The target was 5-hydroxyisourate hydrolase, an enzyme of uric acid breakdown, and the binder was a 123-residue nanobody.

Target sequence: MDEQTAERSHITTHILDTGTGRPASGVKATLEANSASGWQEIGSQITDADGRIKHLGPTQVEIGRYRISFETGDYFGKQGTETFFPAVSIEFYVSDVAEHYHVPLLISPFAYSTYRGS

Starting nanobody: DVQLVESGGGLVQPGGSLRLSCAASGFTSSIYFMGWFRQAPGKEREFIGAIMIPAGLTFYAVSEWGRFTISRDNSKNTLYLQMNSLRPEDTAVYYCAALDDPLLGTFDDFKYWGQGTLVTVSS

Folding the sequences together gives this model.
Amino acid sequence: MDEQTAERSHITTHILDTGTGRPASGVKATLEANSASGWQEIGSQITDADGRIKHLGPTQVEIGRYRISFETGDYFGKQGTETFFPAVSIEFYVSDVAEHYHVPLLISPFAYSTYRGS
Amino acid sequence: DVQLVESGGGLVQPGGSLRLSCAASGFTSSIYFMGWFRQAPGKEREFIGAIMIPAGLTFYAVSEWGRFTISRDNSKNTLYLQMNSLRPEDTAVYYCAALDDPLLGTFDDFKYWGQGTLVTVSS
Repeated sequence: MDEQTAERSHITTHILDTGTGRPASGVKATLEANSASGWQEIGSQITDADGRIKHLGPTQVEIGRYRISFETGDYFGKQGTETFFPAVSIEFYVSDVAEHYHVPLLISPFAYSTYRGS
Repeated sequence: DVQLVESGGGLVQPGGSLRLSCAASGFTSSIYFMGWFRQAPGKEREFIGAIMIPAGLTFYAVSEWGRFTISRDNSKNTLYLQMNSLRPEDTAVYYCAALDDPLLGTFDDFKYWGQGTLVTVSS
């Protein structure tokens, strides 16, 4: 986020390319909420120059199950880099709506990791 | 007075093994990441791998997959780098680094650095 304190989404992410040590810019991420009728898309954005998405879906979400899917294959493909993963999908719980949820992704062509950053 | 002190470097023959240690002391806040970097003569510093504390999650640069293993002794606040099948191109100064922030956005975010330990792989 630049100098602004503008309202961010309830769920945020950033992507670090561990092979280069640089943020992974230009990666599309899609946020879905699980409901009785299945997964429903509630936001989609592309990582900025710092590898971050500050506005991924609503500023307030309900308690439930969520999933972020990252188009990492396209990212590596633009660099001419072979990868094992066409995409990465991370499911997680929101169990307390008063908390902020930051869900980072660490990527390389043949491995990835995630953790809760907030 | 945060300190990271590397040890275990030295001269080793090609195909050999070394175990590097990094003793951490003086931290007043929680360490969230510890990692290993190296810098060969005339080259930029490069990432080897790191561990996220407290979960114990390890991650590595792709080029080091299978030869190097990172581990940590929580009781002694010590990070290890086990290096196997060493090659002359592994010759470098090896640095330990740490970050006391749970948000790792770039390898430049590592805040605390050791002085380094030299590893030379040569016949």

Residues were numbered sequentially along each chain, not by an antibody scheme. The target site comprised strand residues, including His14, Leu16, Gly21 to Pro23, Arg52 and Leu106, and loop residues, including Thr18, His102 and the C-terminal Tyr115 to Ser118. The nanobody engaged it through all three complementarity-determining regions (CDRs).

All structures and outcomes were computed rather than measured. Each variant was built on and compared with the reference, the best design up to that point.

## Variant 1

M52W altered a CDR2 contact with target Tyr115. In CDR3, G105K replaced a glycine that grazed the target, and F107I a ring lying against target Leu16, Thr18 and Gly21. Predicted affinity was maintained, and the starting design remained the reference. Trp52 still met Tyr115, and Lys105 reached target His14 and Arg52. Repulsion from Arg52 may have offset that gain, as may the loss of Phe107's Leu16 and Thr18 contacts and of binder Pro102's hydrogen bond.

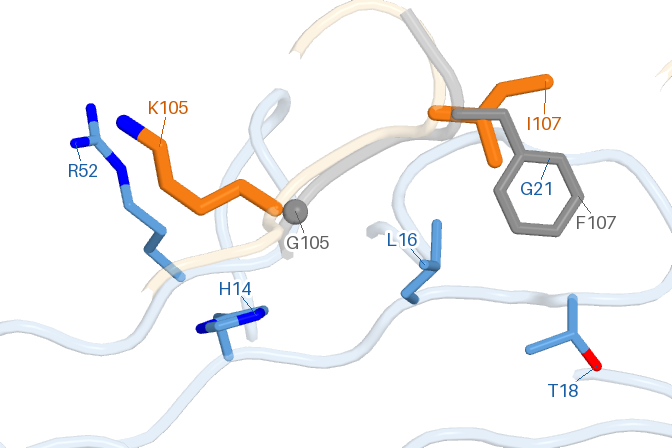
G105K and F107I near target His14, Leu16, Thr18, Gly21 and Arg52, with old side chains gray, new ones orange and target residues blue. The close-ups each come from a single predicted structure, whose polar contacts are dashed; a bond that most other predictions lack is treated as absent in the text.

## Variant 2

L103Q changed a CDR3 leucine that rested against target His102 and Gly117. Computed affinity turned out much lower. No binding mode could be assigned with confidence, but a polar amide may have been a poor substitute for hydrophobic packing.

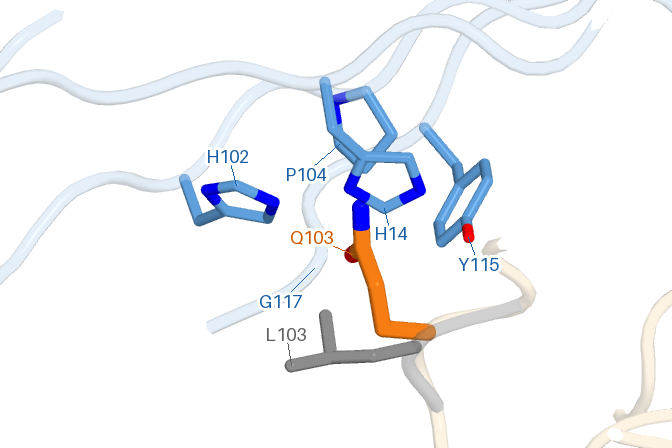
L103Q, overlaid on the reference pose, near target His102 and Gly117.

## Variant 3

L99H, L104V and G105A all lay in CDR3. Leu99 had no stable target contact and Gly105 only slight ones, whereas Leu104 touched target Leu16 and hydrogen-bonded through its backbone to target His14. The prediction indicated a probable loss in affinity. The complex was uncertain, and no single mutation could be blamed.

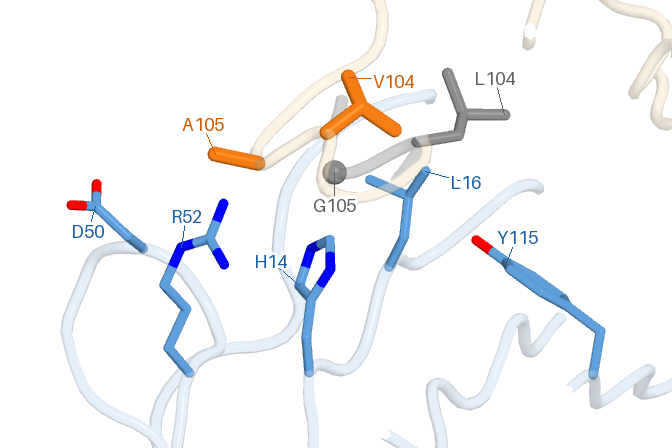
L104V and G105A near target His14, Leu16 and Arg52.

## Variant 4

F33R replaced a CDR1 ring against target Tyr115, L57V shortened a CDR2 contact with target Ser113, and P102V replaced a CDR3 proline whose backbone bonded to Tyr115. Predicted affinity decreased sharply. No reliable pose emerged, although exchanging aromatic packing for a charge plausibly contributed.

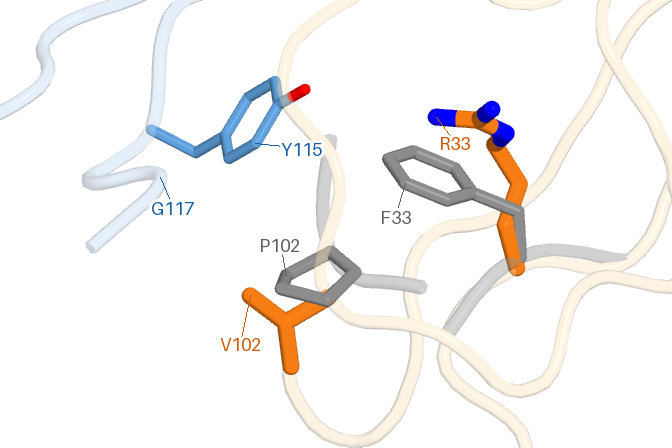
P102V and F33R, overlaid on the reference pose, near target Tyr115 and Gly117.

## Variant 5

F33M and M52I changed two residues touching target Tyr115, while T106L replaced a CDR3 threonine that met target Pro23 and hydrogen-bonded to the Gly21 backbone. Modelled affinity proved lower. The binder's placement was doubtful, but leucine's lack of a hydroxyl offered one possible cause.

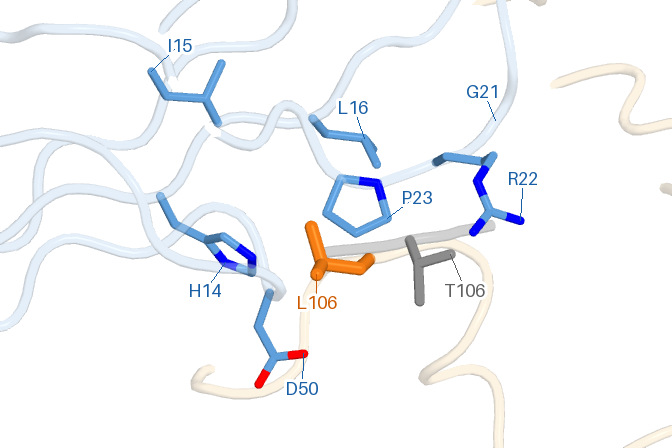
T106L near target Gly21, Arg22 and Pro23.

## Variant 6

P102D replaced the proline whose backbone bonded to target Tyr115. The calculation pointed to a probable gain in affinity, and this variant became the reference. Asp102 kept that bond, lay against target Gly117 and hydrogen-bonded to both backbone and side chain of target Ser118. Its carboxylate apparently secured the target's C-terminal segment through polar contacts unavailable to proline.

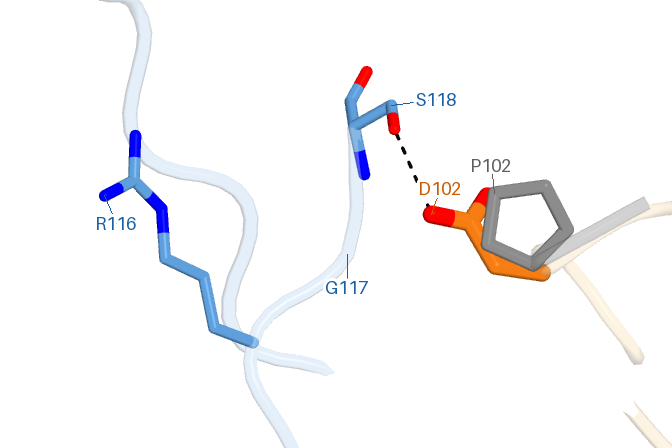
P102D near target Arg116, Gly117 and Ser118.

## Variant 7

F33K exchanged the CDR1 ring beside target Tyr115 for lysine. Predicted affinity fell far below that of the new reference. The pose was unresolved, but a flexible, charged chain presumably could not reproduce the packing of two aromatic residues.

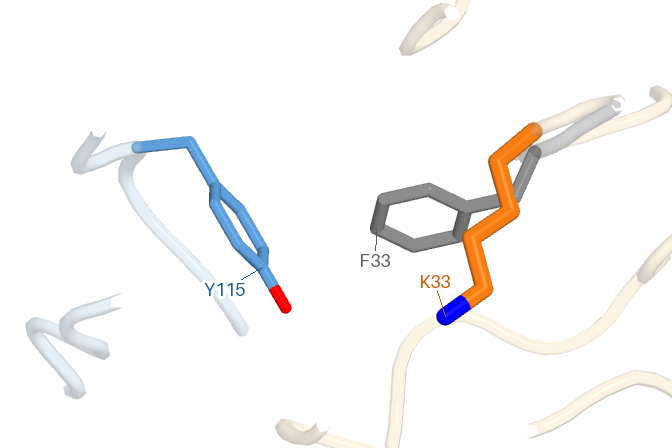
F33K, overlaid on the reference pose, near target Tyr115.

## Variant 8

F59W enlarged a CDR2 ring seated against target Thr18 and Leu106. Computed affinity turned out much lower. Trp59 touched the same residues, so the contacts did not explain the loss; the indole may simply have fitted less well.

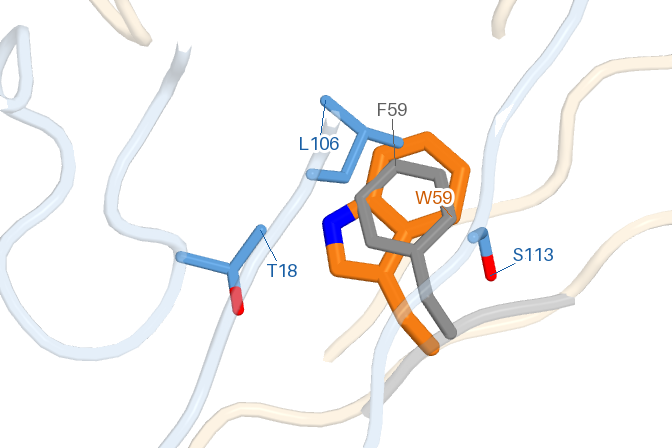
F59W near target Thr18, Leu106 and Ser113.

## Variant 9

F33Y added a hydroxyl beside target Tyr115, D102A removed the carboxylate bonded to target Ser118, and G105R replaced the glycine skimming target His14. A large loss in affinity was predicted. Without a dependable structure, lost hydrogen bonds and positive charge near target Arg52 remained only possible explanations.

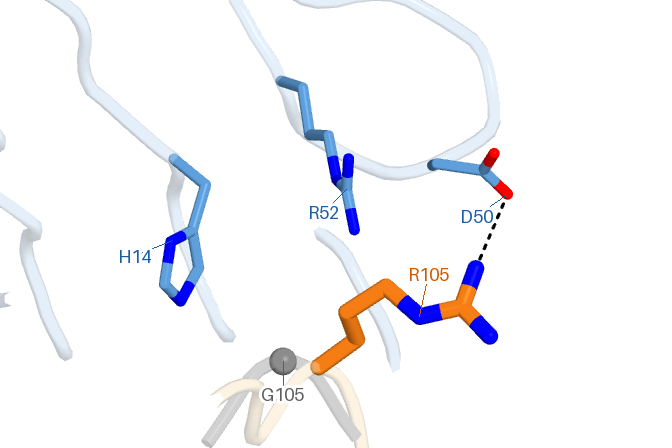
G105R near target His14, Asp50 and Arg52.

## Variant 10

L104Y replaced the leucine that contacted target Leu16 and bonded to target His14. Modelled affinity decreased steeply, and the binder could not be placed reliably. The space beside Leu16 was perhaps ill suited to a larger, more polar ring.

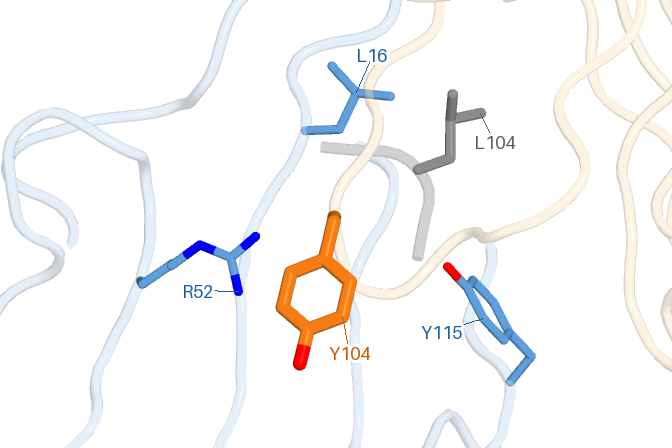
L104Y, overlaid on the reference pose, near target Leu16, Arg52 and Tyr115.

## Variant 11

F59W and F107V changed the two rings touching target Thr18, and D102P restored proline in place of the aspartate bonded to target Ser118. Predicted affinity proved far lower, with no trustworthy pose. This agreed with the single mutations, which had favored phenylalanine at 59 and aspartate at 102.

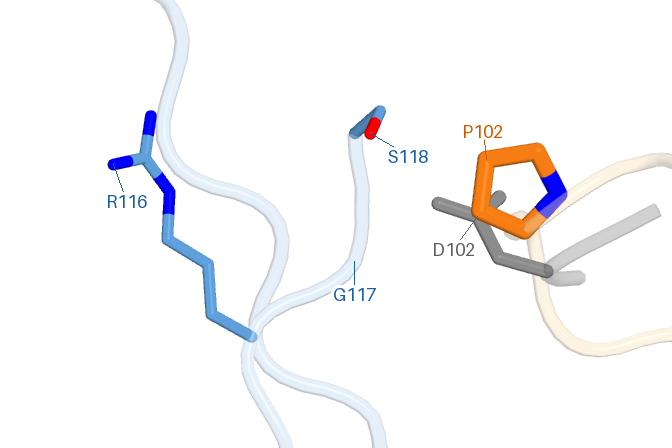
D102P near target Arg116, Gly117 and Ser118.

## Variant 12

L104N, G105P and F107T rewrote the CDR3 stretch covering target His14, Leu16, Thr18 and Gly21. The calculation suggested a severe loss in affinity. The geometry was uncertain, but two hydrophobic side chains were gone, and proline may have distorted the loop.

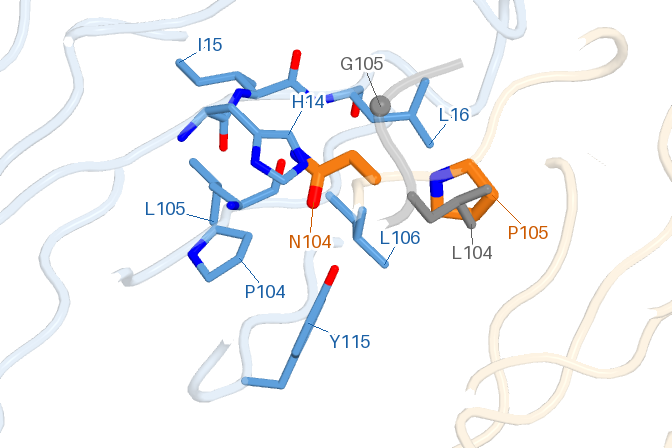
L104N and G105P, overlaid on the reference pose, near target His14 and Leu16.

## Variant 13

L103H and G105I changed residues that only brushed target His14 and its surroundings in this reference, while F107Q replaced the ring over target Leu16, Thr18 and Gly21. Predicted affinity decreased greatly. No convincing complex was obtained; loss of the ring's nonpolar surface was one plausible cause.

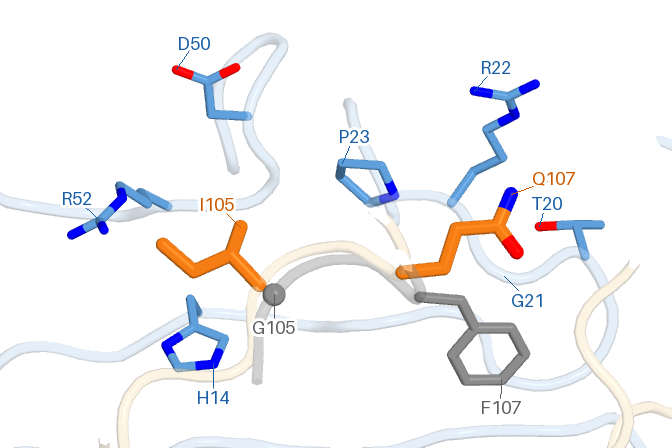
F107Q and G105I near target His14, Gly21 and Arg52.

## Variant 14

F59Y added a hydroxyl to the ring against target Thr18 and Leu106, D102N neutralized the partner of target Ser118, and F107N replaced the ring over target Leu16. Computed affinity came out much lower. The pose was ambiguous, though added polarity over the largely hydrophobic patch may have been costly.

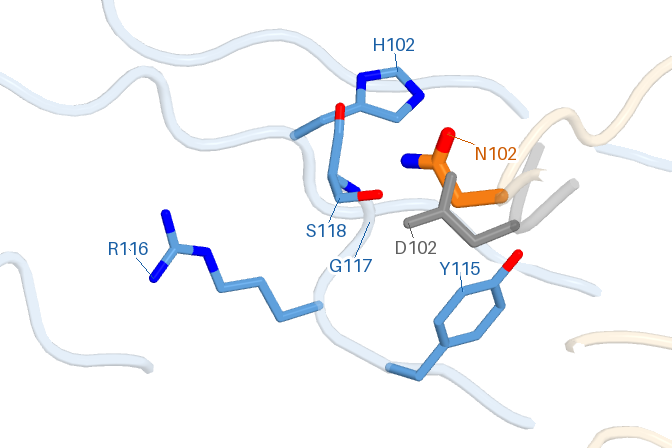
D102N near target Tyr115, Gly117 and Ser118.

## Variant 15

D102G removed the side chain bonded to target Ser118, while L103I and G105V changed two light contacts with target His14. The prediction indicated a large loss in affinity. Ile103 settled against target His102 and Val105 against His14, but Gly102 retained only its backbone bond to target Tyr115. The lost aspartate contacts, perhaps with greater loop flexibility, probably outweighed the new packing.

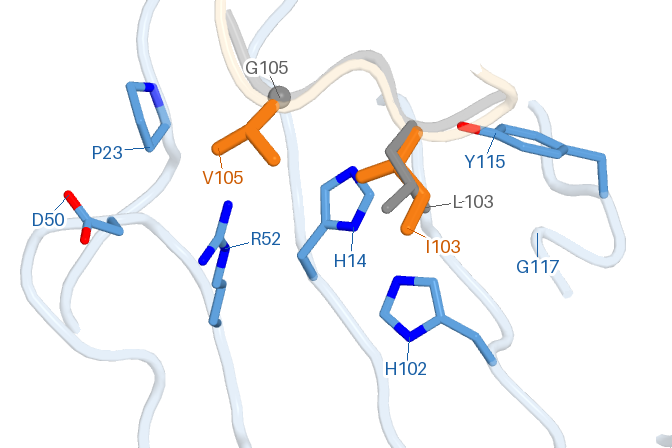
G105V and L103I near target His14, His102 and Tyr115.

## Variant 16

M52W enlarged the residue against target Tyr115, G105L replaced the scarcely engaged glycine, and T106Q lengthened the residue bonded to target Gly21. Predicted affinity increased, and all three mutations joined P102D in the reference.

Trp52 spanned target Tyr115 and Gly117, Leu105 lay against target His14 and Arg52, and Gln106 covered target Arg22 and Pro23, hydrogen-bonding to the arginine. Binder Leu57 also reached Tyr115. Binder Asp102 now rested against target Ser118, but lost its Gly117 contact and its bonds to Tyr115 and the Ser118 backbone. Broader packing, without the like charge of Lys105, probably explained the gain, although no mutation could be credited alone.

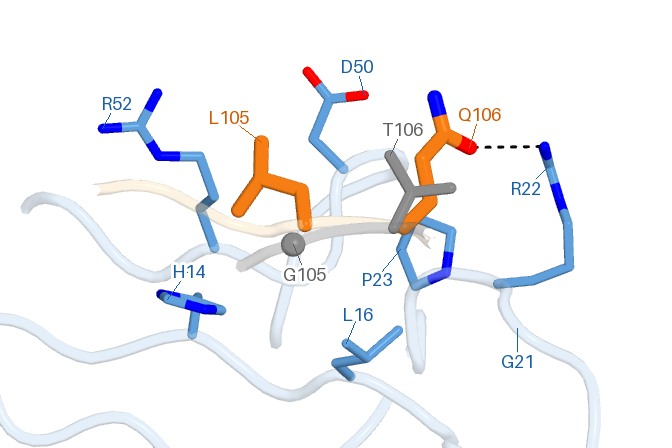
G105L and T106Q near target His14, Arg22, Pro23 and Arg52.

## Variant 17

Q106S shortened the glutamine engaging target Arg22 and Pro23. Modelled affinity turned out essentially unchanged, and the reference kept glutamine. Ser106 still touched Pro23 and bonded to the target Gly21 backbone, while binder Asp108 regained a salt bridge to Arg22 seen in the starting design. One polar arrangement seemingly compensated for the other.

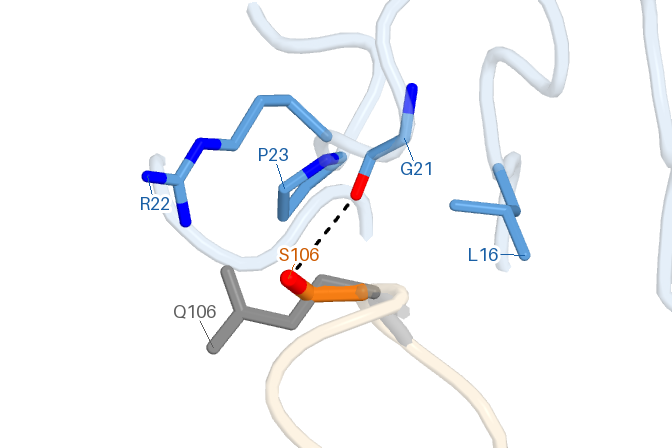
Q106S near target Gly21, Arg22 and Pro23.

## Variant 18

L57A trimmed the leucine against target Ser113 and Tyr115, while L104N and F107N replaced two residues covering target Leu16. The calculation pointed to a major loss in affinity. No binding mode was clear, but removing so much hydrophobic surface was the likely cause.

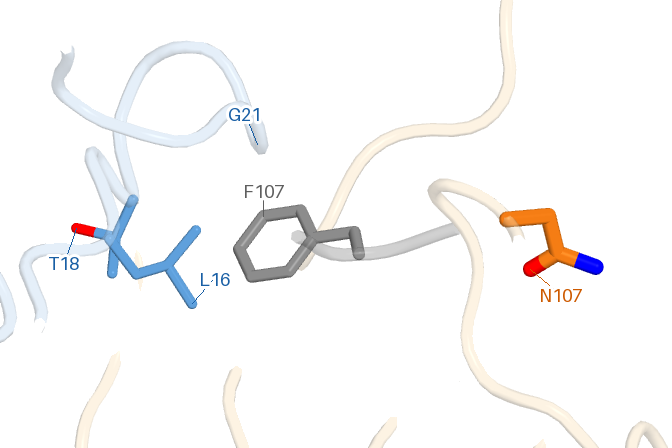
F107N, overlaid on the reference pose, near target Leu16, Thr18 and Gly21.

## The best design and the preferences of the site

Variant 16, carrying M52W, P102D, G105L and T106Q, was the best design, with a predicted affinity far above that of the starting nanobody.

Final sequence: DVQLVESGGGLVQPGGSLRLSCAASGFTSSIYFMGWFRQAPGKEREFIGAIWIPAGLTFYAVSEWGRFTISRDNSKNTLYLQMNSLRPEDTAVYYCAALDDDLLLQFDDFKYWGQGTLVTVSS

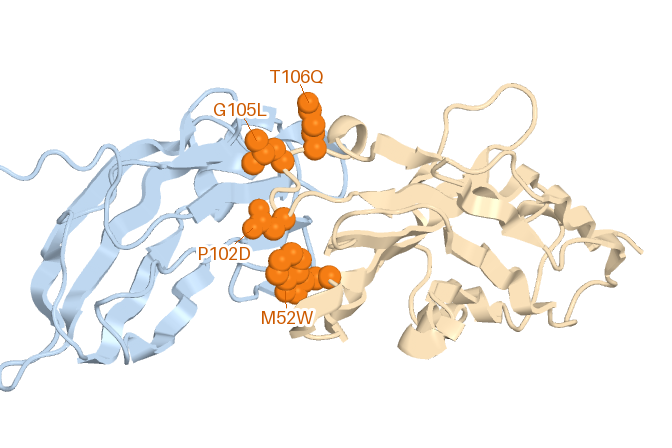
The final complex, with the target pale blue, the binder pale orange and side chains differing from the start as orange spheres.

The predictions favored a hydrophobic center, with binder Phe59, Leu104 and Phe107 covering target Leu16, Thr18 and Leu106, and with CDR3 backbone bonds to target His14 and Gly21. Aspartate at binder position 102, facing target Ser118, gave the only gain isolated to one mutation. Tryptophan at 52, beside target Tyr115, and uncharged leucine at 105, beside target His14 and Arg52, were favored in combination with a hydrogen-bonding residue at 106, where glutamine and serine served about equally.

The predictions disfavored positive charge in place of binder Phe33, glutamine in place of Leu103, and the bulkier Trp59 and Tyr104. Every variant with a polar residue at 107 also fared much worse, though always alongside other mutations. Overall, the modelled site rewarded keeping the nonpolar center intact while adding packing and hydrogen bonds at its edges.